The target is FAD:protein FMN transferase from Flavobacteriaceae: MKHFSFLLLTVALFYSCKQEPKNTRLSGAVFGTSYSLIYDVDTNYQKQVDSLFYVINKSMSTYQTNSNISKVNRNESKTVDTHFIKVLEDAKRIHKQTEGVFDPTIGTIVNALGFGPEKNIKSLDSLKIDSLMQYVGLNKIYIEGTSVYKKHPETFLDFNAIAKGYAVDVVADFLESKNVSNYLVEIGGEIRSKGNNIEKNTSWTVGIDKPNFDGTQSIL

The starting design is a 66-residue minibinder: MEIDMELSINGYTLIQEGDKLTVYDEDGKELYSIKLDDEIVSFLNAKSSDFARAIFQTVLAREARK

Predicted complex (target, then binder):
Amino acid sequence: MKHFSFLLLTVALFYSCKQEPKNTRLSGAVFGTSYSLIYDVDTNYQKQVDSLFYVINKSMSTYQTNSNISKVNRNESKTVDTHFIKVLEDAKRIHKQTEGVFDPTIGTIVNALGFGPEKNIKSLDSLKIDSLMQYVGLNKIYIEGTSVYKKHPETFLDFNAIAKGYAVDVVADFLESKNVSNYLVEIGGEIRSKGNNIEKNTSWTVGIDKPNFDGTQSIL
Amino acid sequence: MEIDMELSINGYTLIQEGDKLTVYDEDGKELYSIKLDDEIVSFLNAKSSDFARAIFQTVLAREARK
């Protein structure tokens, strides 16, 4: 009885003296923007996170000449990766749920219309728009296994509207696979979090609607 | 009425009110509206403006055909 009570007291003293809640913080640049990652374990996952970002860029970065999306857009390859297929499947589901107003093949029209503050939408010829629209439509892209087929070789695919959110989910899922219970993942304003900020013993303080004061981000 | 999100391009306006997206022209005339399911509302609430802007631009491209 005395030995049992002494052991319990000794263990409690060690935990009380040595427990200090600390987050690990990683940050950098990816996808033309910044990222921030905060989580509740000591292990530095920088190399693993860099690898996840590399794989996503190799899949769907339109800025990389040899990415799978760039090869698909140049009609040089039909074989893609599992991230590409997952994002394309998600895009097709969202396209259906929005009755086609979410469409990652619209980019050629958007570029031609020049949706900047100095462009007037009504100045474009409707016949020119109709000509460009014949190659737009996510329903004109087909999936078979890890192969992607385009009804028209002119169809151009761009995942930029959803790729940051997908990357956030990939990093968050990686952290959860490591039994991380408390995290915040942010890439260019796209956010996923779980649990609490253990250093503050509070909910994560995240402002989805707090962009940097940069005129280019505030087109509105 | 409560506006959850508002975007503007060239005098056109996209407004989110709960599960409804509406696009207005420069004179305030409604051009398009859609009722969103819960998954899409969750995307809009959790994502940056990139997703909403993509929808907005597609609607405007369709209207330019007129």

The site on the target includes a helix bearing Arg93, Ile94, Gln97 and Thr98, the loop from Glu99 to Asp103, a loop around Phe115, and a patch around Lys164 and Glu190. The binder meets it with two helices and nearby strands and loops. All structures and binding outcomes here are computed, not measured.

Q: The binder's loop residue Asp37 touches and hydrogen-bonds to the target's Gln97. How does changing aspartate 37 to threonine affect predicted affinity?

A: It probably raises it, and this variant becomes the running best. Threonine keeps both interactions, and the binder's Ser49 gains contact with the target's Phe213. A neutral hydroxyl may serve this amide without the cost of partly burying a charge, though the contacts alone do not settle the reason.

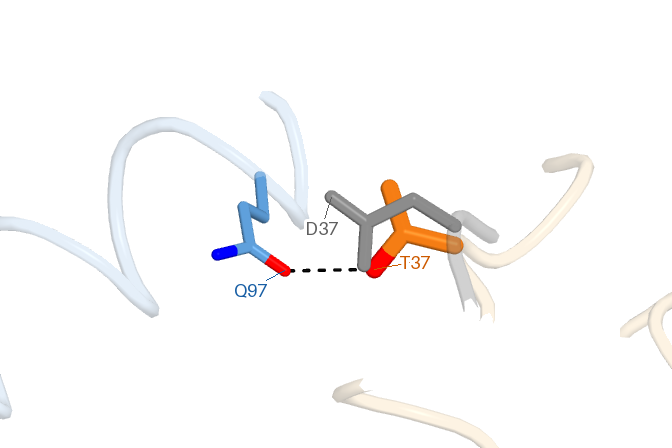
Aspartate 37 to threonine beside the target's Gln97, with the old side chain gray, the new one orange and target residues blue. Each close-up shows one of several predicted models, with close polar atoms joined by dashes; only those that persist from model to model count as bonds in the text.

Q: In the binder's first helix, Ile40 rests against the target's Ile94, Gln97 and Thr98. Does isoleucine 40 to methionine help or hurt predicted binding?

A: It hurts. Methionine reaches the same residues, but the binder shifts. Despite new contacts elsewhere, its Ile34 leaves the target's Glu99 and its Thr37 fits less closely against Gln97. A compact, branched side chain may seat this helix better than a long, flexible one.

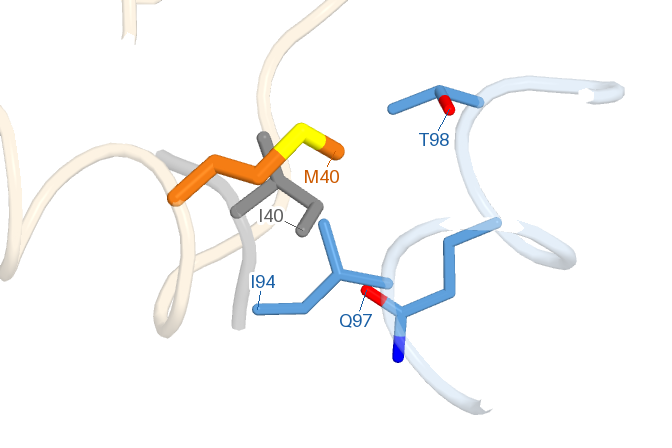
Isoleucine 40 to methionine, with the target's Ile94, Gln97 and Thr98.

Q: In the same binder helix, Glu39 forms a salt bridge with the target's Arg93 and a hydrogen bond with Gln97. Can the glutamate 39 to arginine variant out-bind the running best in the model?

A: No, it falls short. The new arginine lies against Arg93, replacing attraction with like charges. The pose moves, and neither position 39 nor the binder's Thr37 still hydrogen-bonds to Gln97. Losing the charge pairing is the likely cause.

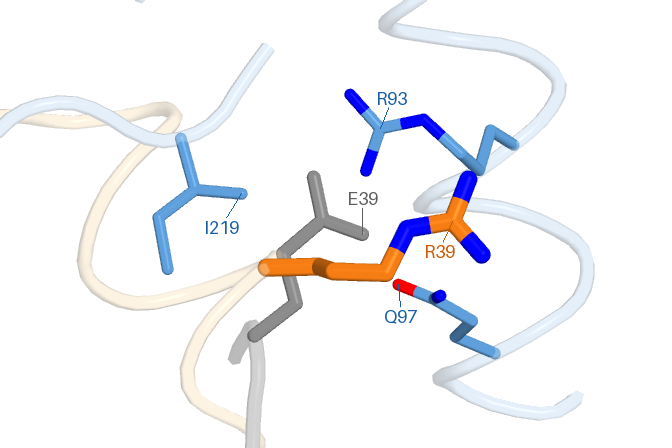
Glutamate 39 to arginine, with the target's Arg93, Gln97 and Ile219.

Q: Ile34, on the binder's fourth strand, lies against the target's Thr98 and Glu99. Does isoleucine 34 to threonine make this a better binder by prediction?

A: No, a worse one. Threonine holds no consistent contact with the target, and the binder's Ile40 loses touch with Gln97. The smaller, more polar side chain probably cannot fill the space that isoleucine covers.

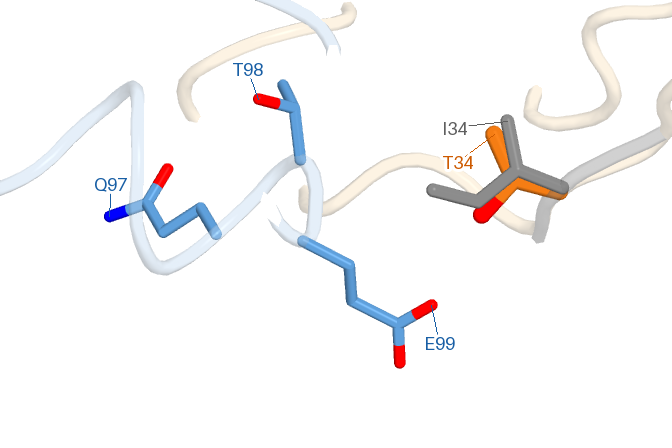
Isoleucine 34 to threonine, with the target's Gln97, Thr98 and Glu99.

Q: On the binder's first strand, Ile9 leans on the target's Phe115. Should I expect isoleucine 9 to valine to boost binding?

A: No, expect a decline. Valine still touches Phe115 and nothing else visibly changes, so the contacts offer little explanation. With one carbon fewer, it may simply cover less of the ring.

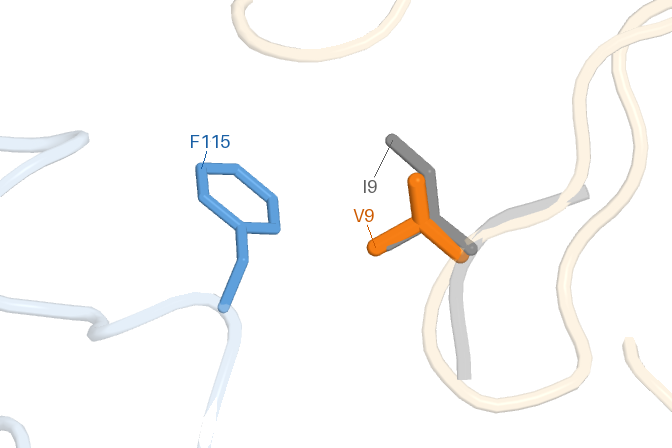
Isoleucine 9 to valine beside the target's Phe115.

Q: In the running best, the binder's loop residue Lys47 touches the target's Gly165 and forms a salt bridge with Asp169. Is the lysine 47 to glutamine variant predicted to be a stronger binder?

A: No, much weaker. Glutamine finds no stable partner, the binder moves, and its Ser49 parts from the target's Phe213. Lysine's reach and positive charge probably help tether this loop, and glutamine is both shorter and neutral.

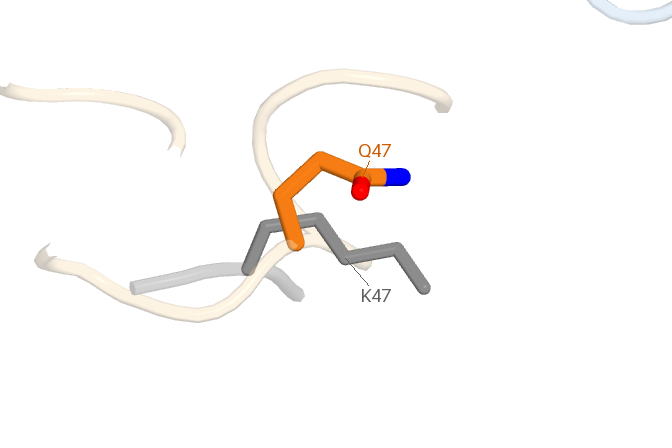
Lysine 47 to glutamine, with the old binder laid onto the new pose and no target residue close enough to be drawn.

Q: Next along that binder loop, Ser48 touches and hydrogen-bonds to the target's Glu190. How does serine 48 to aspartate change predicted affinity?

A: It probably lowers it sharply. Aspartate gains a salt bridge with the target's Lys164 but puts a negative charge against Glu190, where serine could donate a hydrogen bond. The pose shifts, and the binder's Thr58 loses the target's Ile106. Repulsion and the lost bond seem to outweigh the new bridge.

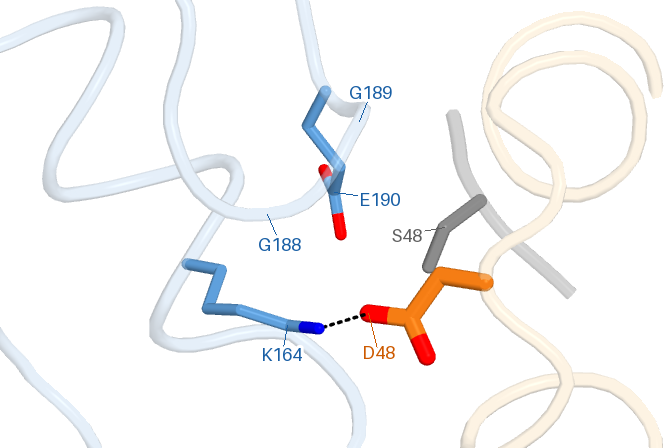
Serine 48 to aspartate, with the target's Lys164, Gly188, Gly189 and Glu190.

Q: Return to the binder's Ile9 and its contact with the target's Phe115. Does isoleucine 9 to lysine help or hurt in the prediction?

A: It hurts. Lysine only grazes the target's Phe115 and Ile219. The binder's Phe43 gains the target's Phe102, but its Thr37 lets go of Gln97 and its Ile34 of Glu99. Taken with the valine result, this suggests that the ring favors a nonpolar partner of sufficient bulk.

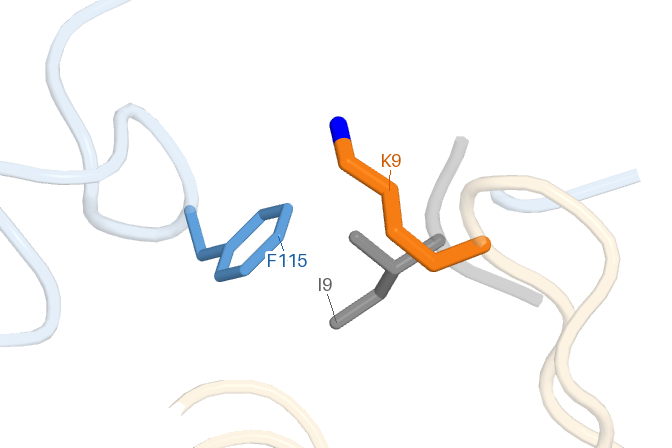
Isoleucine 9 to lysine beside the target's Phe115.

Q: Tyr32, on the binder's fourth strand, sits against the target's Val101. Can the tyrosine 32 to arginine variant out-bind the running best in the model?

A: Yes, it can, and it becomes the running best, carrying Thr37 with it. Arginine forms a salt bridge with the target's Glu99, and the binder settles into a new position. Its Ile34 moves from Glu99 to Val101, its Tyr12 meets the target's Phe115, and its Asn10 hydrogen-bonds to the backbone of Gly114. A few contacts go, including the bond from the binder's Arg62 to the target's Gly100 backbone. The gain plausibly comes from giving Glu99 a charged partner while Val101 keeps a nonpolar one.

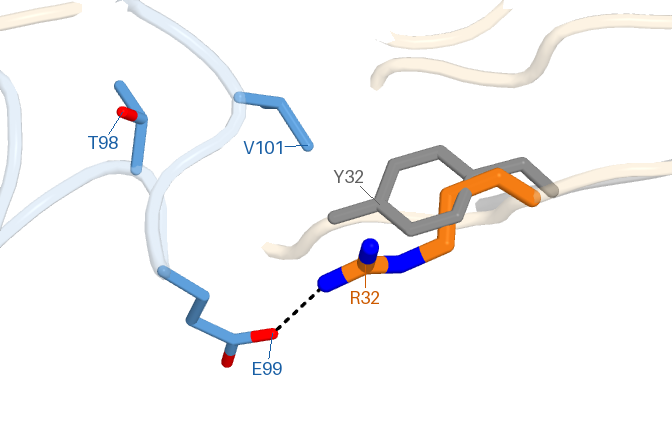
Tyrosine 32 to arginine, with the target's Thr98, Glu99 and Val101.

Q: In the binder's second helix, Phe51 nestles against the target's Ile94 and Phe102. Does phenylalanine 51 to glutamine make this a better binder by prediction?

A: No, a far worse one. The model can no longer place the binder reliably, so new contacts cannot be read. The ring probably anchors the helix on a hydrophobic surface that a polar amide suits poorly.

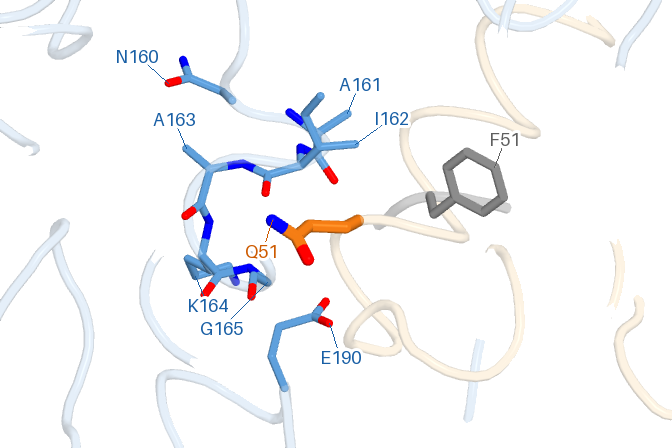
Phenylalanine 51 to glutamine, with the variant laid onto the earlier design's pose beside the target's Asn160 to Gly165 and Glu190.

Q: The binder's Thr37 touches and hydrogen-bonds to the target's Gln97. Should I expect threonine 37 to glutamine to boost binding?

A: No, expect a decline. Glutamine stays in contact but loses the hydrogen bond. Aspartate and threonine both make that bond, so a short side chain probably places its polar group better here.

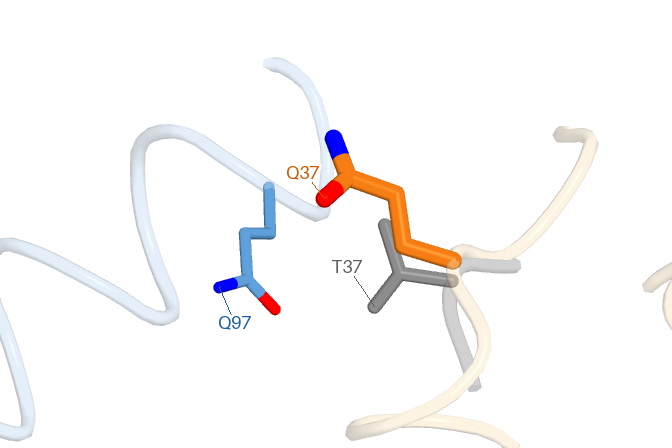
Threonine 37 to glutamine beside the target's Gln97.

Q: The binder's loop residue Asn10 touches the target's Phe115 and hydrogen-bonds to the Gly114 backbone. Is the asparagine 10 to tyrosine variant predicted to bind more strongly than the running best?

A: No, far more weakly. Tyrosine touches Phe115, but the backbone bond disappears. The binder's Ile9 and Tyr12 both lose Phe115, and its Ile34 loses the target's Val101. The bulky ring may crowd out its neighbors where asparagine helps hold them in place.

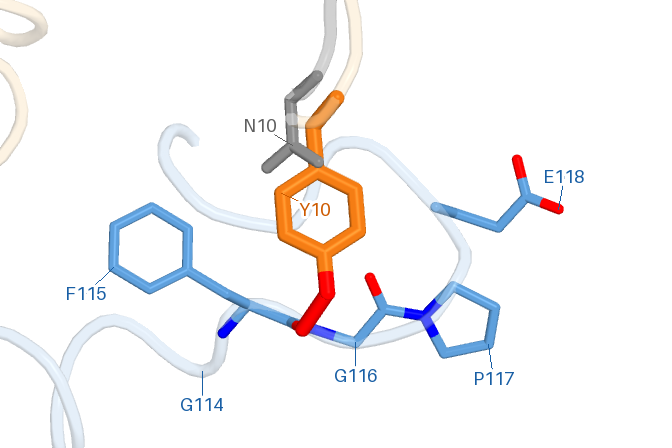
Asparagine 10 to tyrosine, with the target's loop from Gly114 to Glu118.

Q: Ala46, in the binder's first helix, just brushes the target's Ile191. How does alanine 46 to serine change predicted affinity?

A: It probably lowers it. Serine makes the same faint contact, so the contacts do not explain the drop. One possibility is serine's weaker tendency to form a helix.

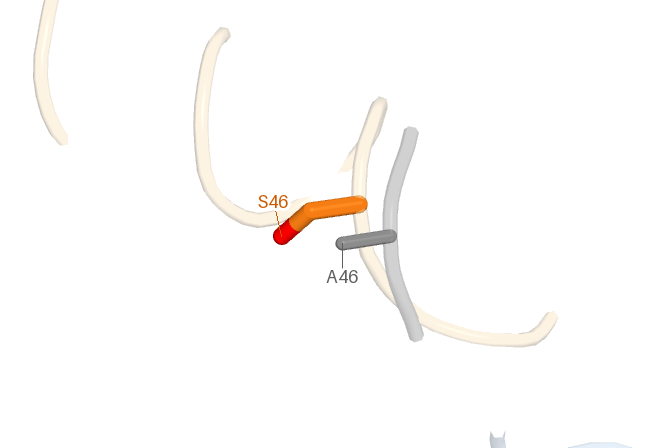
Alanine 46 to serine, with no target residue close enough to be drawn.

Q: In the binder's second helix, Gln57 touches the target's Val110 and hydrogen-bonds to the Phe115 backbone. Does glutamine 57 to leucine help or hurt predicted binding?

A: It hurts. Leucine lies against both residues but has no side-chain group for the hydrogen bond. The binder's Asn10 also loses its bond to the target's Gly114, and its Ile9 leaves Phe115. Nonpolar contact apparently cannot replace a polar grip on this loop's backbone.

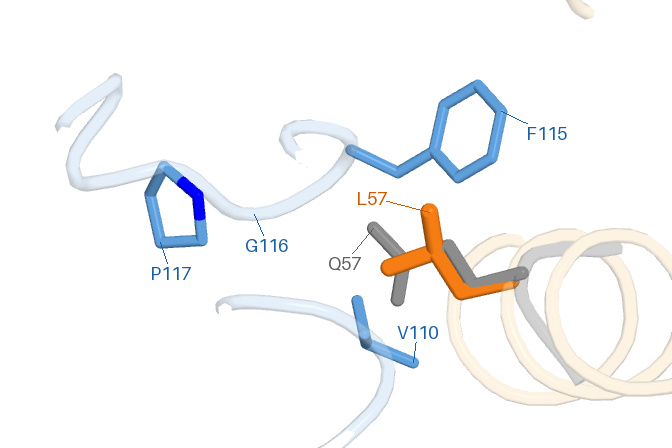
Glutamine 57 to leucine, with the target's Val110, Phe115, Gly116 and Pro117.

Q: The binder's Glu39 still pairs with the target's Arg93 and hydrogen-bonds to Gln97. Can the glutamate 39 to lysine variant out-bind the running best in the model?

A: No, it falls far short. The binder shifts, and lysine forms a salt bridge with the target's Glu99 instead. The binder's Arg32 loses that partner, its Ile34 leaves Val101, and its Thr37 loses the bond to Gln97. As with arginine, a positive charge here seems to break the Arg93 pairing and unsettle the neighbors.

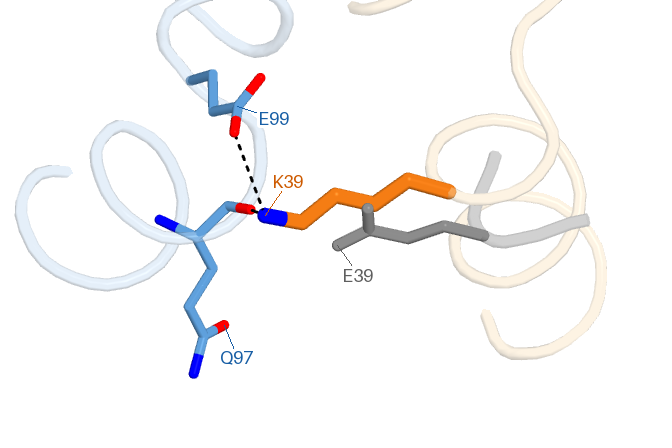
Glutamate 39 to lysine, with the old binder laid onto the new pose beside the target's Gln97 and Glu99.

The best design overall carries two substitutions, aspartate 37 to threonine and tyrosine 32 to arginine, and is predicted to bind far better than the start, with a confidently modelled interface: MEIDMELSINGYTLIQEGDKLTVYDEDGKELRSIKLTDEIVSFLNAKSSDFARAIFQTVLAREARK

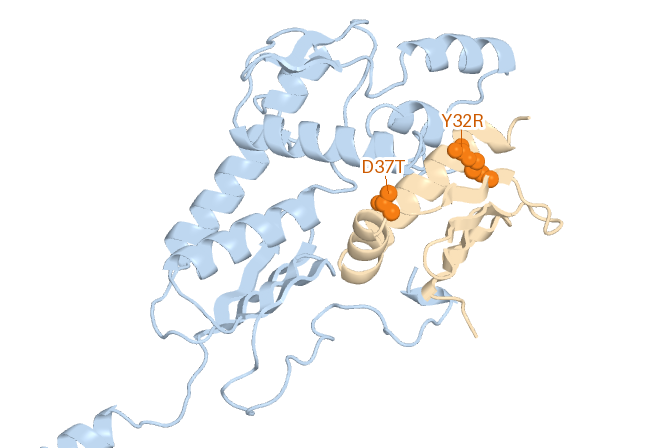
The whole final complex, with the target pale blue, the binder pale orange and the side chains that differ from the start as orange spheres.

The predictions favor a hydrophobic center: the binder's Phe51 on the target's Ile94 and Phe102, with isoleucines at binder positions 40, 34 and 9 meeting Ile94, Val101 and Phe115 respectively. The binder's Ile55, Thr58 and Val59 also cover Val101, though no variant tests them.

Around that center, the predictions favor matched charges: an acid at binder position 39 for the target's Arg93, and arginine at 32 for Glu99. Lysine is preferred to glutamine at 47, although its bridge to the target's Asp169 is not seen in the final model. Neutral hydrogen-bonding side chains suit the other polar spots, with the binder's Thr37 at the target's Gln97, Ser48 at Glu190, and Asn10 and Gln57 at the backbone of Gly114 and Phe115.

The predictions argue against a positive charge at binder position 39, an acid at 48, serine for alanine at 46, and smaller, more polar or more flexible replacements for the hydrophobic anchors. They also disfavor trading hydrogen bonds to the target's backbone for nonpolar bulk, or gaining a salt bridge at the expense of the contacts around it.